The target was cytidine deaminase from Actinomycetes.

Target sequence: MESGFPAAEGFPGAAAMLLADDTVLVGTAPEVLNAGVELCHETEPFCAAYRMGQRLVASICLARHPDGRYLVLNPCGVCRERLAIQGPGVMVAVAHPDDPTTPTWKRLKDVHLDYWVTPAE

Starting binder sequence: DDDDDYDIFVIIVDKNGRVTAFRNGDPVNPRIIRDGDDLYVDLDIELEDGSTLHIFARASMSVDDDGRPLITALAPFDDDDNYIIMLRRRRR

Modelled complex:
Amino acid sequence: MESGFPAAEGFPGAAAMLLADDTVLVGTAPEVLNAGVELCHETEPFCAAYRMGQRLVASICLARHPDGRYLVLNPCGVCRERLAIQGPGVMVAVAHPDDPTTPTWKRLKDVHLDYWVTPAE
Amino acid sequence: DDDDDYDIFVIIVDKNGRVTAFRNGDPVNPRIIRDGDDLYVDLDIELEDGSTLHIFARASMSVDDDGRPLITALAPFDDDDNYIIMLRRRRR
Repeated sequence: MESGFPAAEGFPGAAAMLLADDTVLVGTAPEVLNAGVELCHETEPFCAAYRMGQRLVASICLARHPDGRYLVLNPCGVCRERLAIQGPGVMVAVAHPDDPTTPTWKRLKDVHLDYWVTPAE
Repeated sequence: DDDDDYDIFVIIVDKNGRVTAFRNGDPVNPRIIRDGDDLYVDLDIELEDGSTLHIFARASMSVDDDGRPLITALAPFDDDDNYIIMLRRRRR
């Protein structure tokens, strides 16, 4: 299976997160020599939000497609797990089904189904 | 001014994945266009260097847990750069 994002060839990505206090944090995945120590684009802003004591409101991740466009990158399983501590209502961008350059907001609970932590009402 | 003002957050992603963000100092009143199920935003933004960037882009709107509308679009600027535009309704 080929990913659409061959990172070894400099197909970079970026993330941005909006915090409850109207701060925007950004991040990108640094190049590394050993794939075993790669970090995702969301790691940097996620950690910074924790350090700042702030709640995440929304997260969007982009990856550059080999054709040169930036596409909205649906959160992977690791990213969904990382974000779960922020609550089921945090908004995550997924690619619009008709146009992957258009973000579509979903709540984490709607993309991380049947999670072992059940939200309380 | 207009009661529907938004704070604007501009995230610039270059071709190498380098990313910067800034918040416009002044609120904006974007033109929001609905065409069936599609949403578009039409606005001008002033970049940090004083130049004006015209944005017309397909967008998505949601309401965050605080009840504030959030509109987001990804727009190309030129051959190399992309912009994430986030519009968050100002608190009253």

All structures and outcomes described here were predicted by a structural model and, though plausible, have not been verified by experiment.

## Variant 1: V13L/K15E

In the starting binder, which served as the first template, Val13 lay against target Ala14 and Tyr70, and the Lys15 backbone hydrogen-bonded to target Arg64. When binding was modelled for V13L/K15E, the result was a loss relative to the template. Glu15 kept the backbone bond, but Leu13 no longer reached target Ala14, which may indicate a poorer fit.

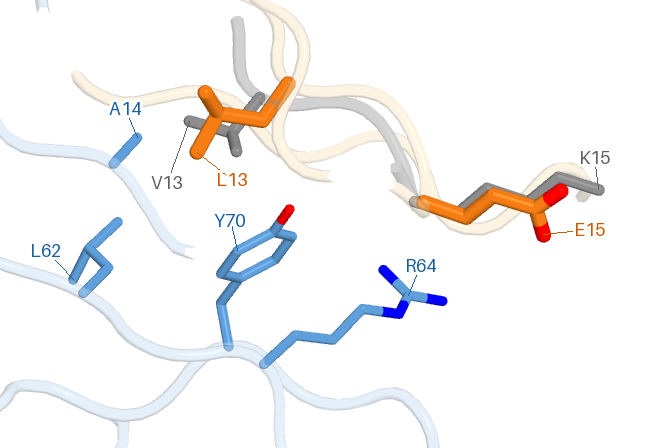
V13L/K15E near target Ala14, Leu62, Arg64 and Tyr70, with old side chains gray, new ones orange and target residues blue. In every panel, a dashed line is a polar contact in that particular model; a bond that most other predictions lack is treated as absent in the text.

## Variant 2: D7G/F9Y/D65S

Binder Asp7 sat near the like-charged target Asp22, Phe9 covered target Leu18, Asp22 and Val24, and Asp65 touched target Gly89. D7G/F9Y/D65S was predicted to reduce affinity sharply. Tyr9 kept the ring's contacts and added a hydrogen bond to the target Asp22 backbone, while Gly7 and Ser65 made little contact. Glycine may have loosened the first strand, although its effect was not isolated.

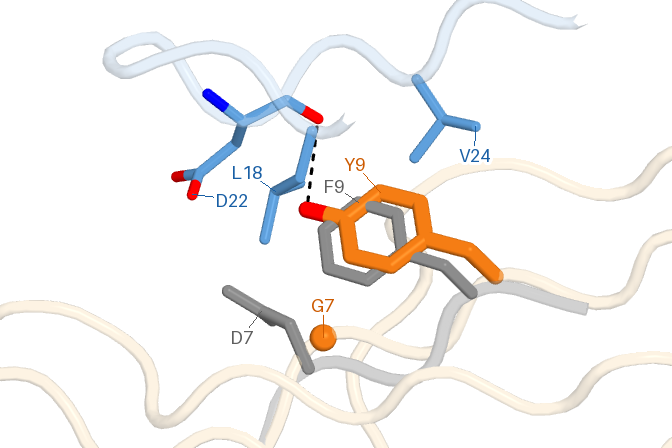
F9Y and D7G beside target Leu18, Asp22 and Val24.

## Variant 3: A21I/D65E/P76N

Binder Ala21, on the second strand, only grazed target Val24 and Val26; in the loops, Asp65 touched target Gly89 and Pro76 had no stable partner. A21I/D65E/P76N gave a better predicted binder and became the template. Ile21 rested on both valines, Glu65 added a salt bridge to target Arg55, and Asn76 met target Arg69 and hydrogen-bonded to the Tyr70 backbone. Better hydrophobic coverage and the new polar pairings could each have contributed.

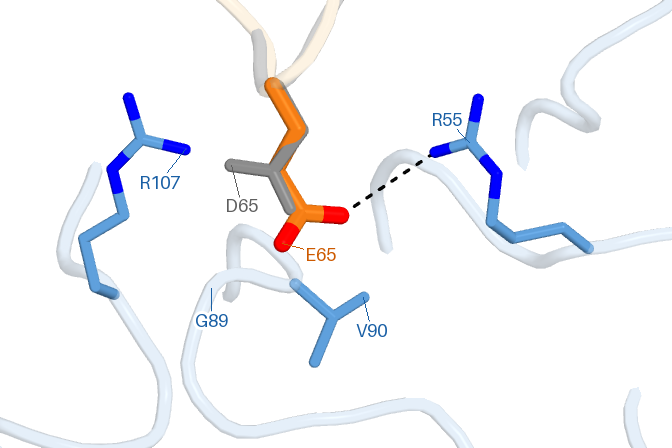
D65E with target Arg55, Gly89, Val90 and Arg107.

## Variant 4: D14E/P27R

Binder Asp14 hydrogen-bonded through its backbone to target Tyr70, whereas Pro27 made no lasting contact. With D14E/P27R, predicted binding improved, and both substitutions were carried forward. Glu14 kept the same bond and Arg27 found no partner, so their contacts did not explain the gain.

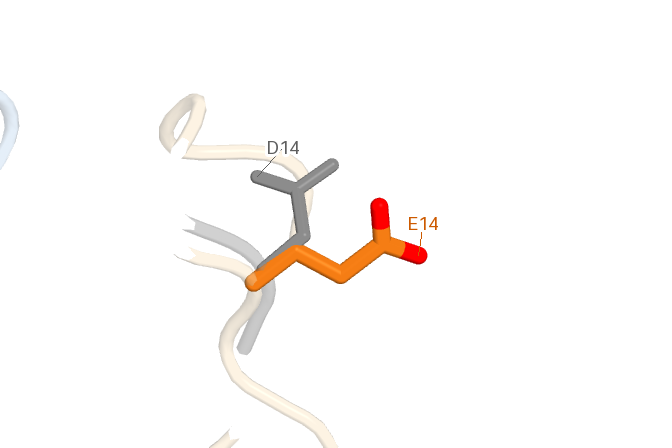
D14E, with no target residue close enough to be drawn.

## Variant 5: I21E/R68K

Binder Ile21 covered target Val24 and Val26, and Arg68 formed a salt bridge with target Asp22. In terms of predicted binding, I21E/R68K made the binder far inferior to the template. Lys68 preserved the bridge, but Glu21 retained only target Val26, and binder Phe9 lost target Leu18 and Asp22. Placing a carboxylate against nonpolar valines was probably costly.

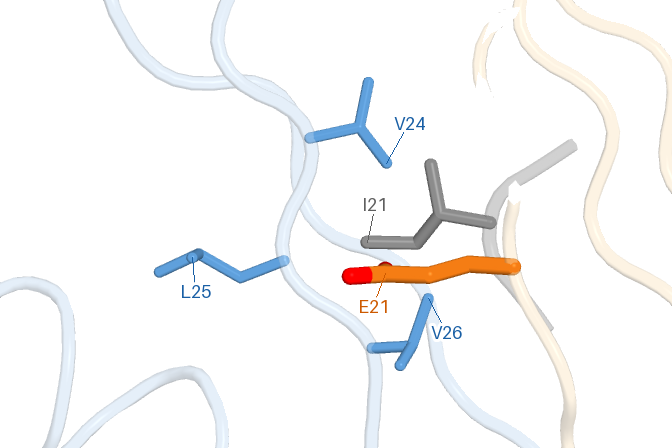
I21E beside target Val24, Leu25 and Val26.

## Variant 6: R58Y/S62V

Binder Arg58 hydrogen-bonded to target His96 and touched Thr102, while binder Ser62 lay against target Trp105. R58Y/S62V was predicted to be a large setback. Tyr58 kept only target Thr102, and Val62 added target Met91. The lost hydrogen bond or poor accommodation of either new side chain might have mattered, but the contacts gave no clear cause.

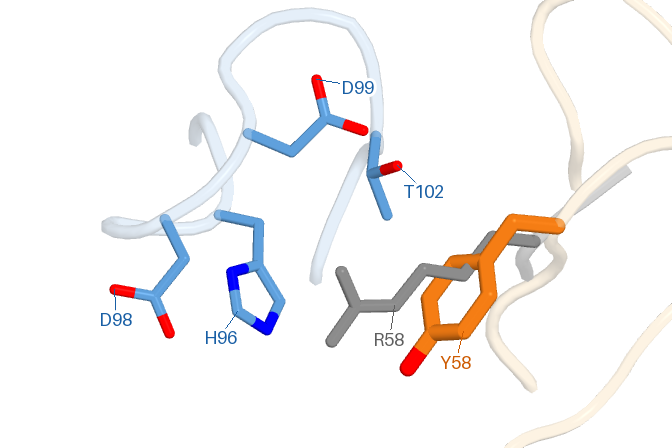
R58Y near target His96, Asp98, Asp99 and Thr102.

## Variant 7: R23P/N82P/R91I

Binder Arg23 and Arg91 brushed target Val24 and Ala20, respectively, and Asn82 touched target Tyr70. Modelling of R23P/N82P/R91I showed a loss of binding relative to the template. Pro82 still met the tyrosine, while Pro23 and Ile91 had no stable partners. Proline lacks an amide hydrogen and may have disturbed the second and eighth strands.

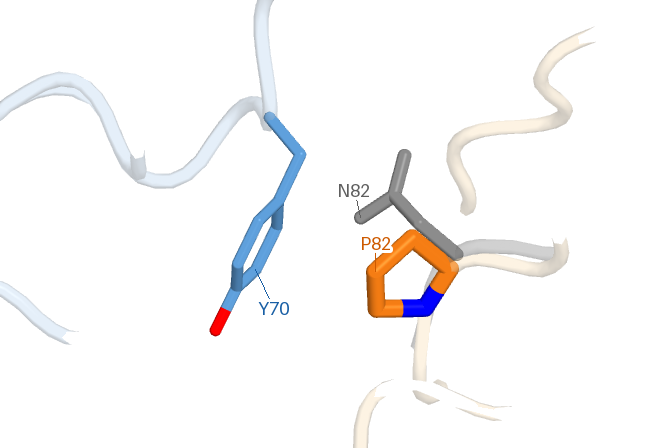
N82P beside target Tyr70.

## Variant 8: V19P/I21F/R68K/T72Y

Binder Val19 and Ile21 together covered target Ala14, Val24, Val26 and Thr28. Binder Arg68 paired with target Asp22, and Thr72 met target Pro103 and Trp105. V19P/I21F/R68K/T72Y was predicted to reduce affinity greatly. The variant could not be placed reliably on the target, perhaps because a strand proline and bulky aromatic rings distorted the binding face.

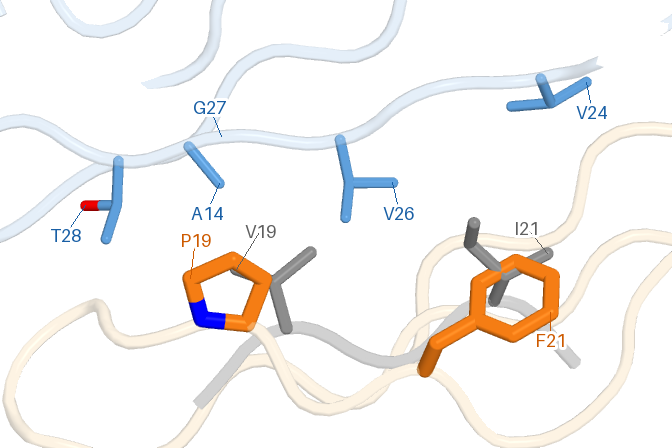
V19P and I21F with target Ala14, Val24, Val26 and Thr28.

## Variant 9: I11L/A59K/D79K/M86S

Binder Ile11 contacted target Ala16, Val24 and Val26, and binder Met86 lay on target Leu18 and Trp105. In the binder's loops, Ala59 grazed target Pro103 and Asp79 had no regular partner. I11L/A59K/D79K/M86S gave a much poorer predicted binder. Its binding mode was uncertain; the loss of nonpolar bulk at position 86 was one plausible cause.

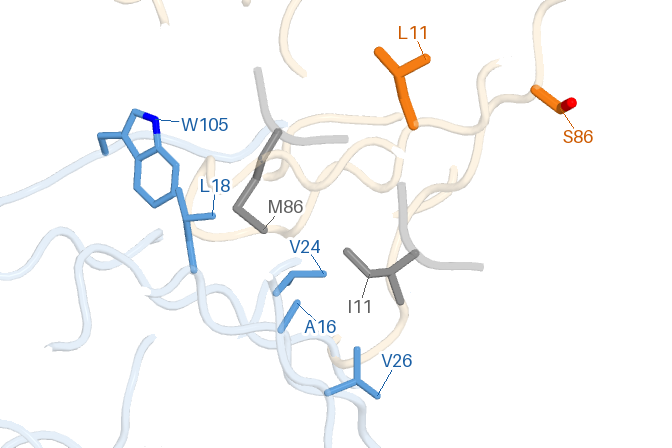
M86S and I11L, overlaid on the template's pose, with target Ala16, Leu18, Val24, Val26 and Trp105.

## Variant 10: F9E/N24K/L74N

Binder Phe9 spanned target Leu18 and Asp22 to Val24. Binder Asn24 touched target Thr23 and bonded to the Val24 backbone, and binder Leu74 met target Leu62 and Thr101. With F9E/N24K/L74N, predicted binding became much worse. Glu9 retained only target Val24, and Lys24 lost the hydrogen bond. Asn74 gained bonds to the target backbone at Tyr70 and Thr101, which apparently could not offset the losses.

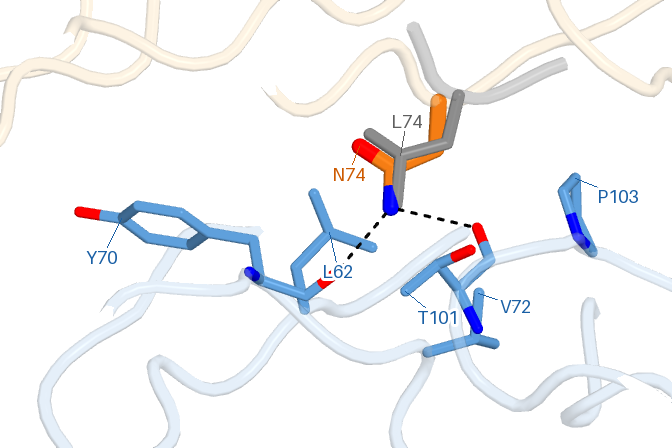
L74N among target Leu62, Tyr70, Val72, Thr101 and Pro103.

## Variant 11: D7N/V13M/R58Q

Binder Asp7 lay near target Asp22, Val13 on target Ala14 and Tyr70, and Arg58 against target His96 and Thr102. In predicted binding, D7N/V13M/R58Q left the binder about on par with the template, which was retained. Asn7 replaced the like-charge pairing with a hydrogen bond, Met13 added target Leu62, and Gln58 disengaged. Either these changes cancelled or none mattered much.

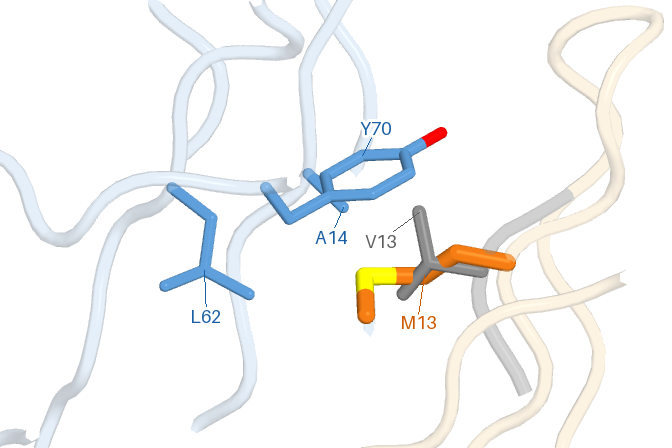
V13M with target Ala14, Leu62 and Tyr70.

## Variant 12: V13A/E14L/I71V/R91Q

Binder Val13 touched target Ala14 and Tyr70, and the Glu14 backbone bonded to that tyrosine. Binder Ile71 and Arg91 only skimmed target Trp105 and Ala20, respectively. V13A/E14L/I71V/R91Q was a predicted setback. Leu14 leaned on target Tyr70, but the other new residues made no lasting contact, and binder Ile11 lost target Ala16 and Val24. Shortening residue 13 may have unseated the first strand.

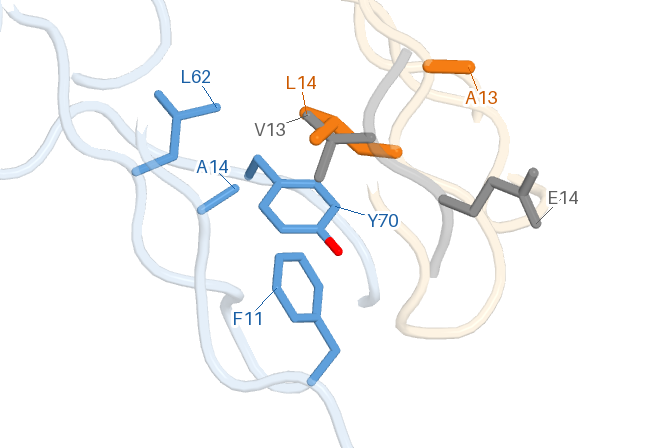
V13A and E14L near target Phe11, Ala14, Leu62 and Tyr70.

## Variant 13: N24H/R58I/R88K

Binder Asn24 bonded to the target Val24 backbone, and Arg58 to target His96. Binder Arg88 lay along target Leu18 and Val57, bonded to the Ala20 backbone and formed a salt bridge with Asp22. For N24H/R58I/R88K, the computed result was a large loss of binding, with no dependable placement. Lysine keeps the charge but may be unable to reproduce the hydrogen bonding of Arg88; the other substitutions could also have been responsible.

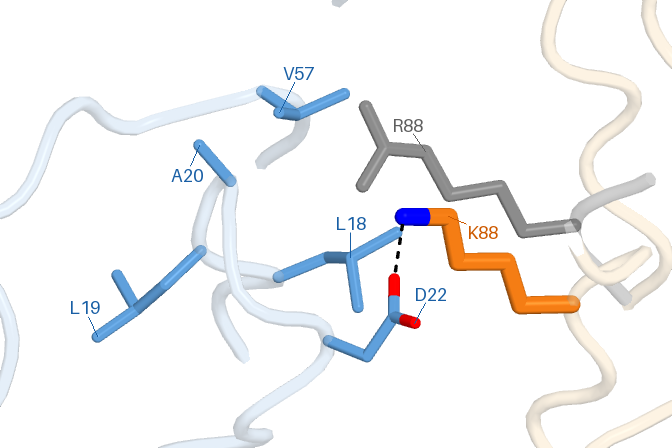
R88K with target Leu18, Ala20, Asp22 and Val57.

## Variant 14: F9L/D66R/T72M

Binder Phe9 covered target Leu18 and Asp22 to Val24, Asp66 paired with target Arg55, and Thr72 met target Pro103 and Trp105. F9L/D66R/T72M was predicted to lower affinity steeply. Met72 added target Ile60, but Leu9 kept only target Val24, and Arg66 exchanged the salt bridge for a bond to the target Ala20 backbone. Removing the ring and reversing the charge may both have hurt.

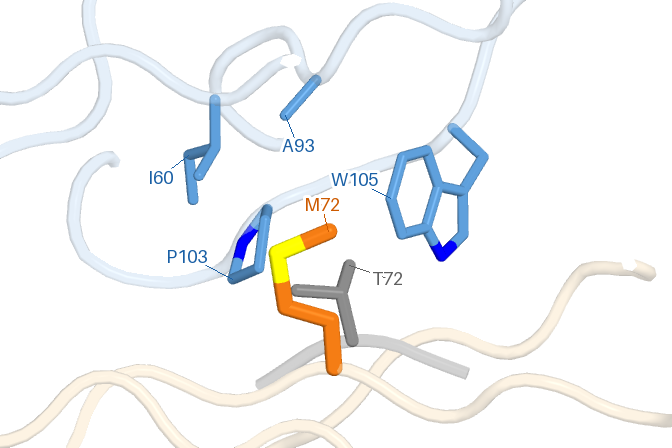
T72M among target Ile60, Ala93, Pro103 and Trp105.

## Variant 15: E65D/A73P

Binder Glu65 paired with target Arg55 and touched Gly89, while binder Ala73 grazed target Pro103. E65D/A73P yielded a far poorer predicted binder, whose position on the target was unresolved. Because the starting design had accommodated Asp65, the proline within the seventh strand seemed the likelier cause.

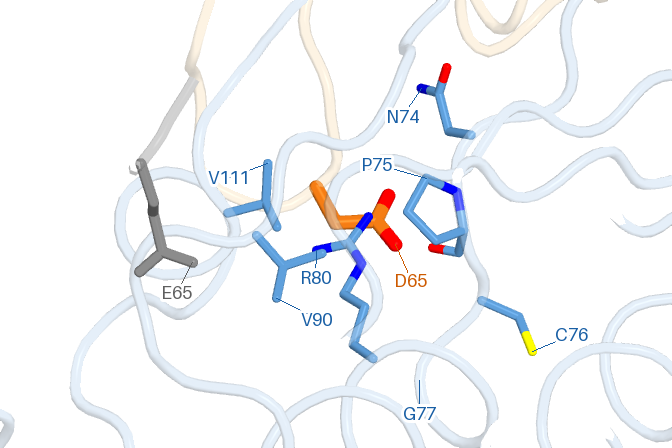
E65D, overlaid on the template's pose, with target Asn74 to Gly77, Arg80, Val90 and Val111.

## Variant 16: S60F/L74M/M86Q

Binder Ser60 touched target Thr104 and bonded to the Trp105 backbone. Binder Leu74 met target Leu62 and Thr101, and Met86 met target Leu18 and Trp105. With S60F/L74M/M86Q, modelled binding became much weaker, and no trustworthy complex emerged. Phe60 had no hydroxyl to offer and Gln86 brought an amide to a nonpolar site, either of which could have been unfavorable.

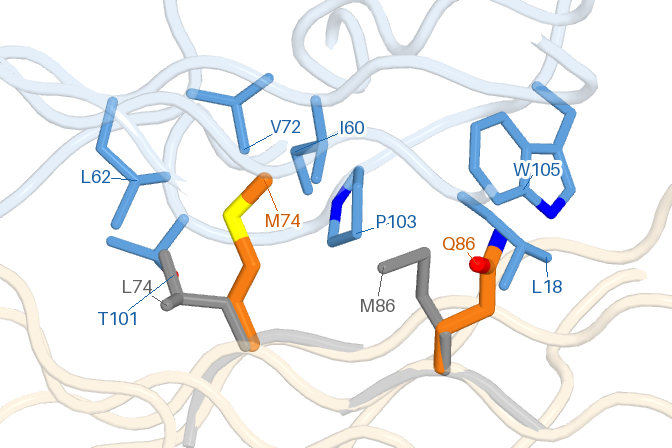
L74M and M86Q, overlaid on the template's pose, with target Leu18, Ile60, Leu62, Thr101 and Trp105.

## Variant 17: E14L/T20R/N82A/M86L

Binder Glu14 and Asn82 both engaged target Tyr70, Thr20 had no stable partner, and Met86 lay on target Leu18 and Trp105. In predicted binding, E14L/T20R/N82A/M86L made the binder superior to the template, which it replaced. Leu14 and Ala82 kept the tyrosine contacts, Arg20 remained unengaged, and Leu86 retained only target Trp105. Elsewhere, binder Ser60 gained a backbone bond to target Trp105, and Asn76 re-engaged target Arg69 and the Tyr70 backbone. The sheet may have seated better, but no single substitution could be credited.

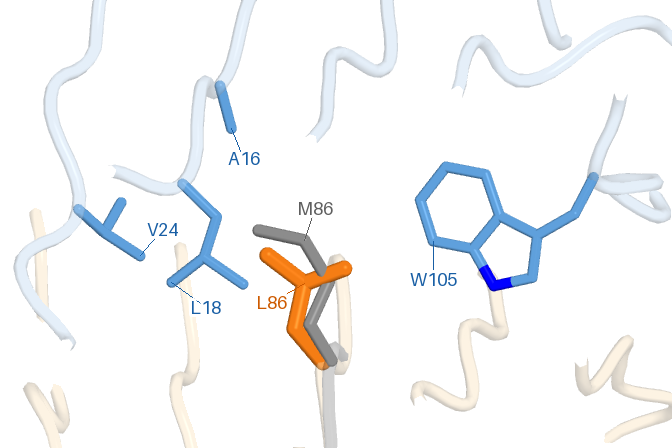
M86L with target Ala16, Leu18, Val24 and Trp105.

## Variant 18: V63S/R68Y

The backbone of binder Val63 bonded to target Arg107, and Arg68 paired with target Asp22. V63S/R68Y was predicted to be a step backward. Ser63 kept its bond, but Tyr68 lost the salt bridge, and binder Arg88 withdrew from target Leu18 and Ala20. Removing a positive charge near the target aspartate probably contributed.

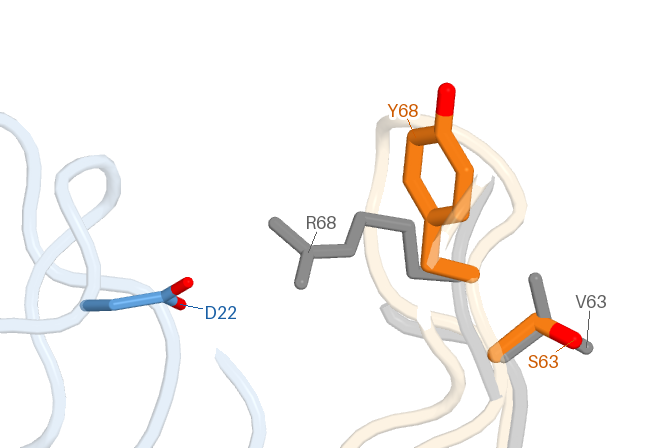
V63S and R68Y with target Asp22.

## Variant 19: V19I/V63Y

Binder Val19 sat on target Ala14, Val26 and Thr28, and the binder Val63 backbone bonded to target Arg107. When V19I/V63Y was examined, the result was a predicted loss of binding. Tyr63 preserved the bond without adding contacts, and Ile19 lost target Ala14, suggesting that the larger side chain fitted less well.

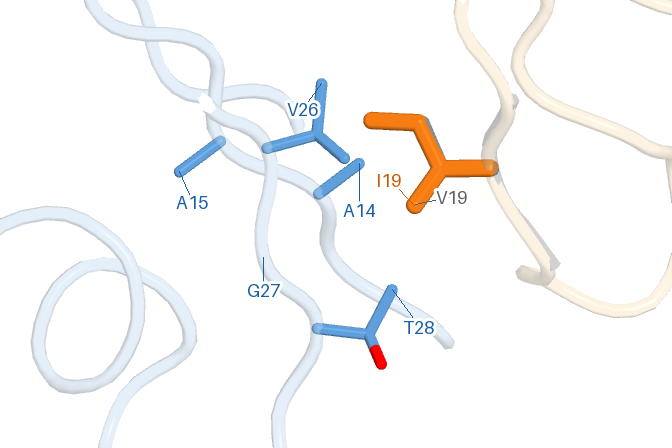
V19I beside target Ala14, Val26, Gly27 and Thr28.

## The resulting design and the target's preferences

Variant 17 was the best design overall and was predicted to bind far better than the start, from which it differed by D14L/T20R/A21I/P27R/D65E/P76N/N82A/M86L.

Final binder sequence: DDDDDYDIFVIIVLKNGRVRIFRNGDRVNPRIIRDGDDLYVDLDIELEDGSTLHIFARASMSVDEDGRPLITALANFDDDDAYIILLRRRRR

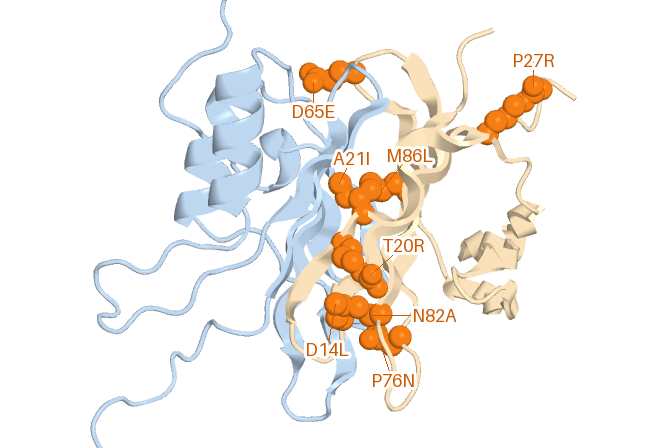
The final complex, with the target pale blue, the binder pale orange and side chains that differ from the start as orange spheres.

Because substitutions were always made in groups, preferences at single positions remain inferences. The predictions favored a binder sheet with a closely fitted nonpolar face. Binder Phe9, Ile11, Val13, Val19 and Ile21 covered target Ala14, Ala16, Leu18, Val24 and Val26. Binder Leu70, Leu74, Ile84 and Leu86 extended this face over target Ile60, Leu62, Met91 and Trp105, and the binder's small Ser60, Ser62 and Thr72 flanked that tryptophan.

At the rim, the predictions favored complementary polar groups: binder Arg68 and Arg88 opposite target Asp22, acidic residues at binder positions 65 and 66 near target Arg55, and binder Asn24 and Asn76 bonding to the target backbone at Val24 and Tyr70. They disfavored variants that put proline into strands, replaced Phe9, or placed polar side chains at binder positions 21, 74 or 86. Added hydrogen bonds did not rescue predicted binding when nonpolar coverage was given up.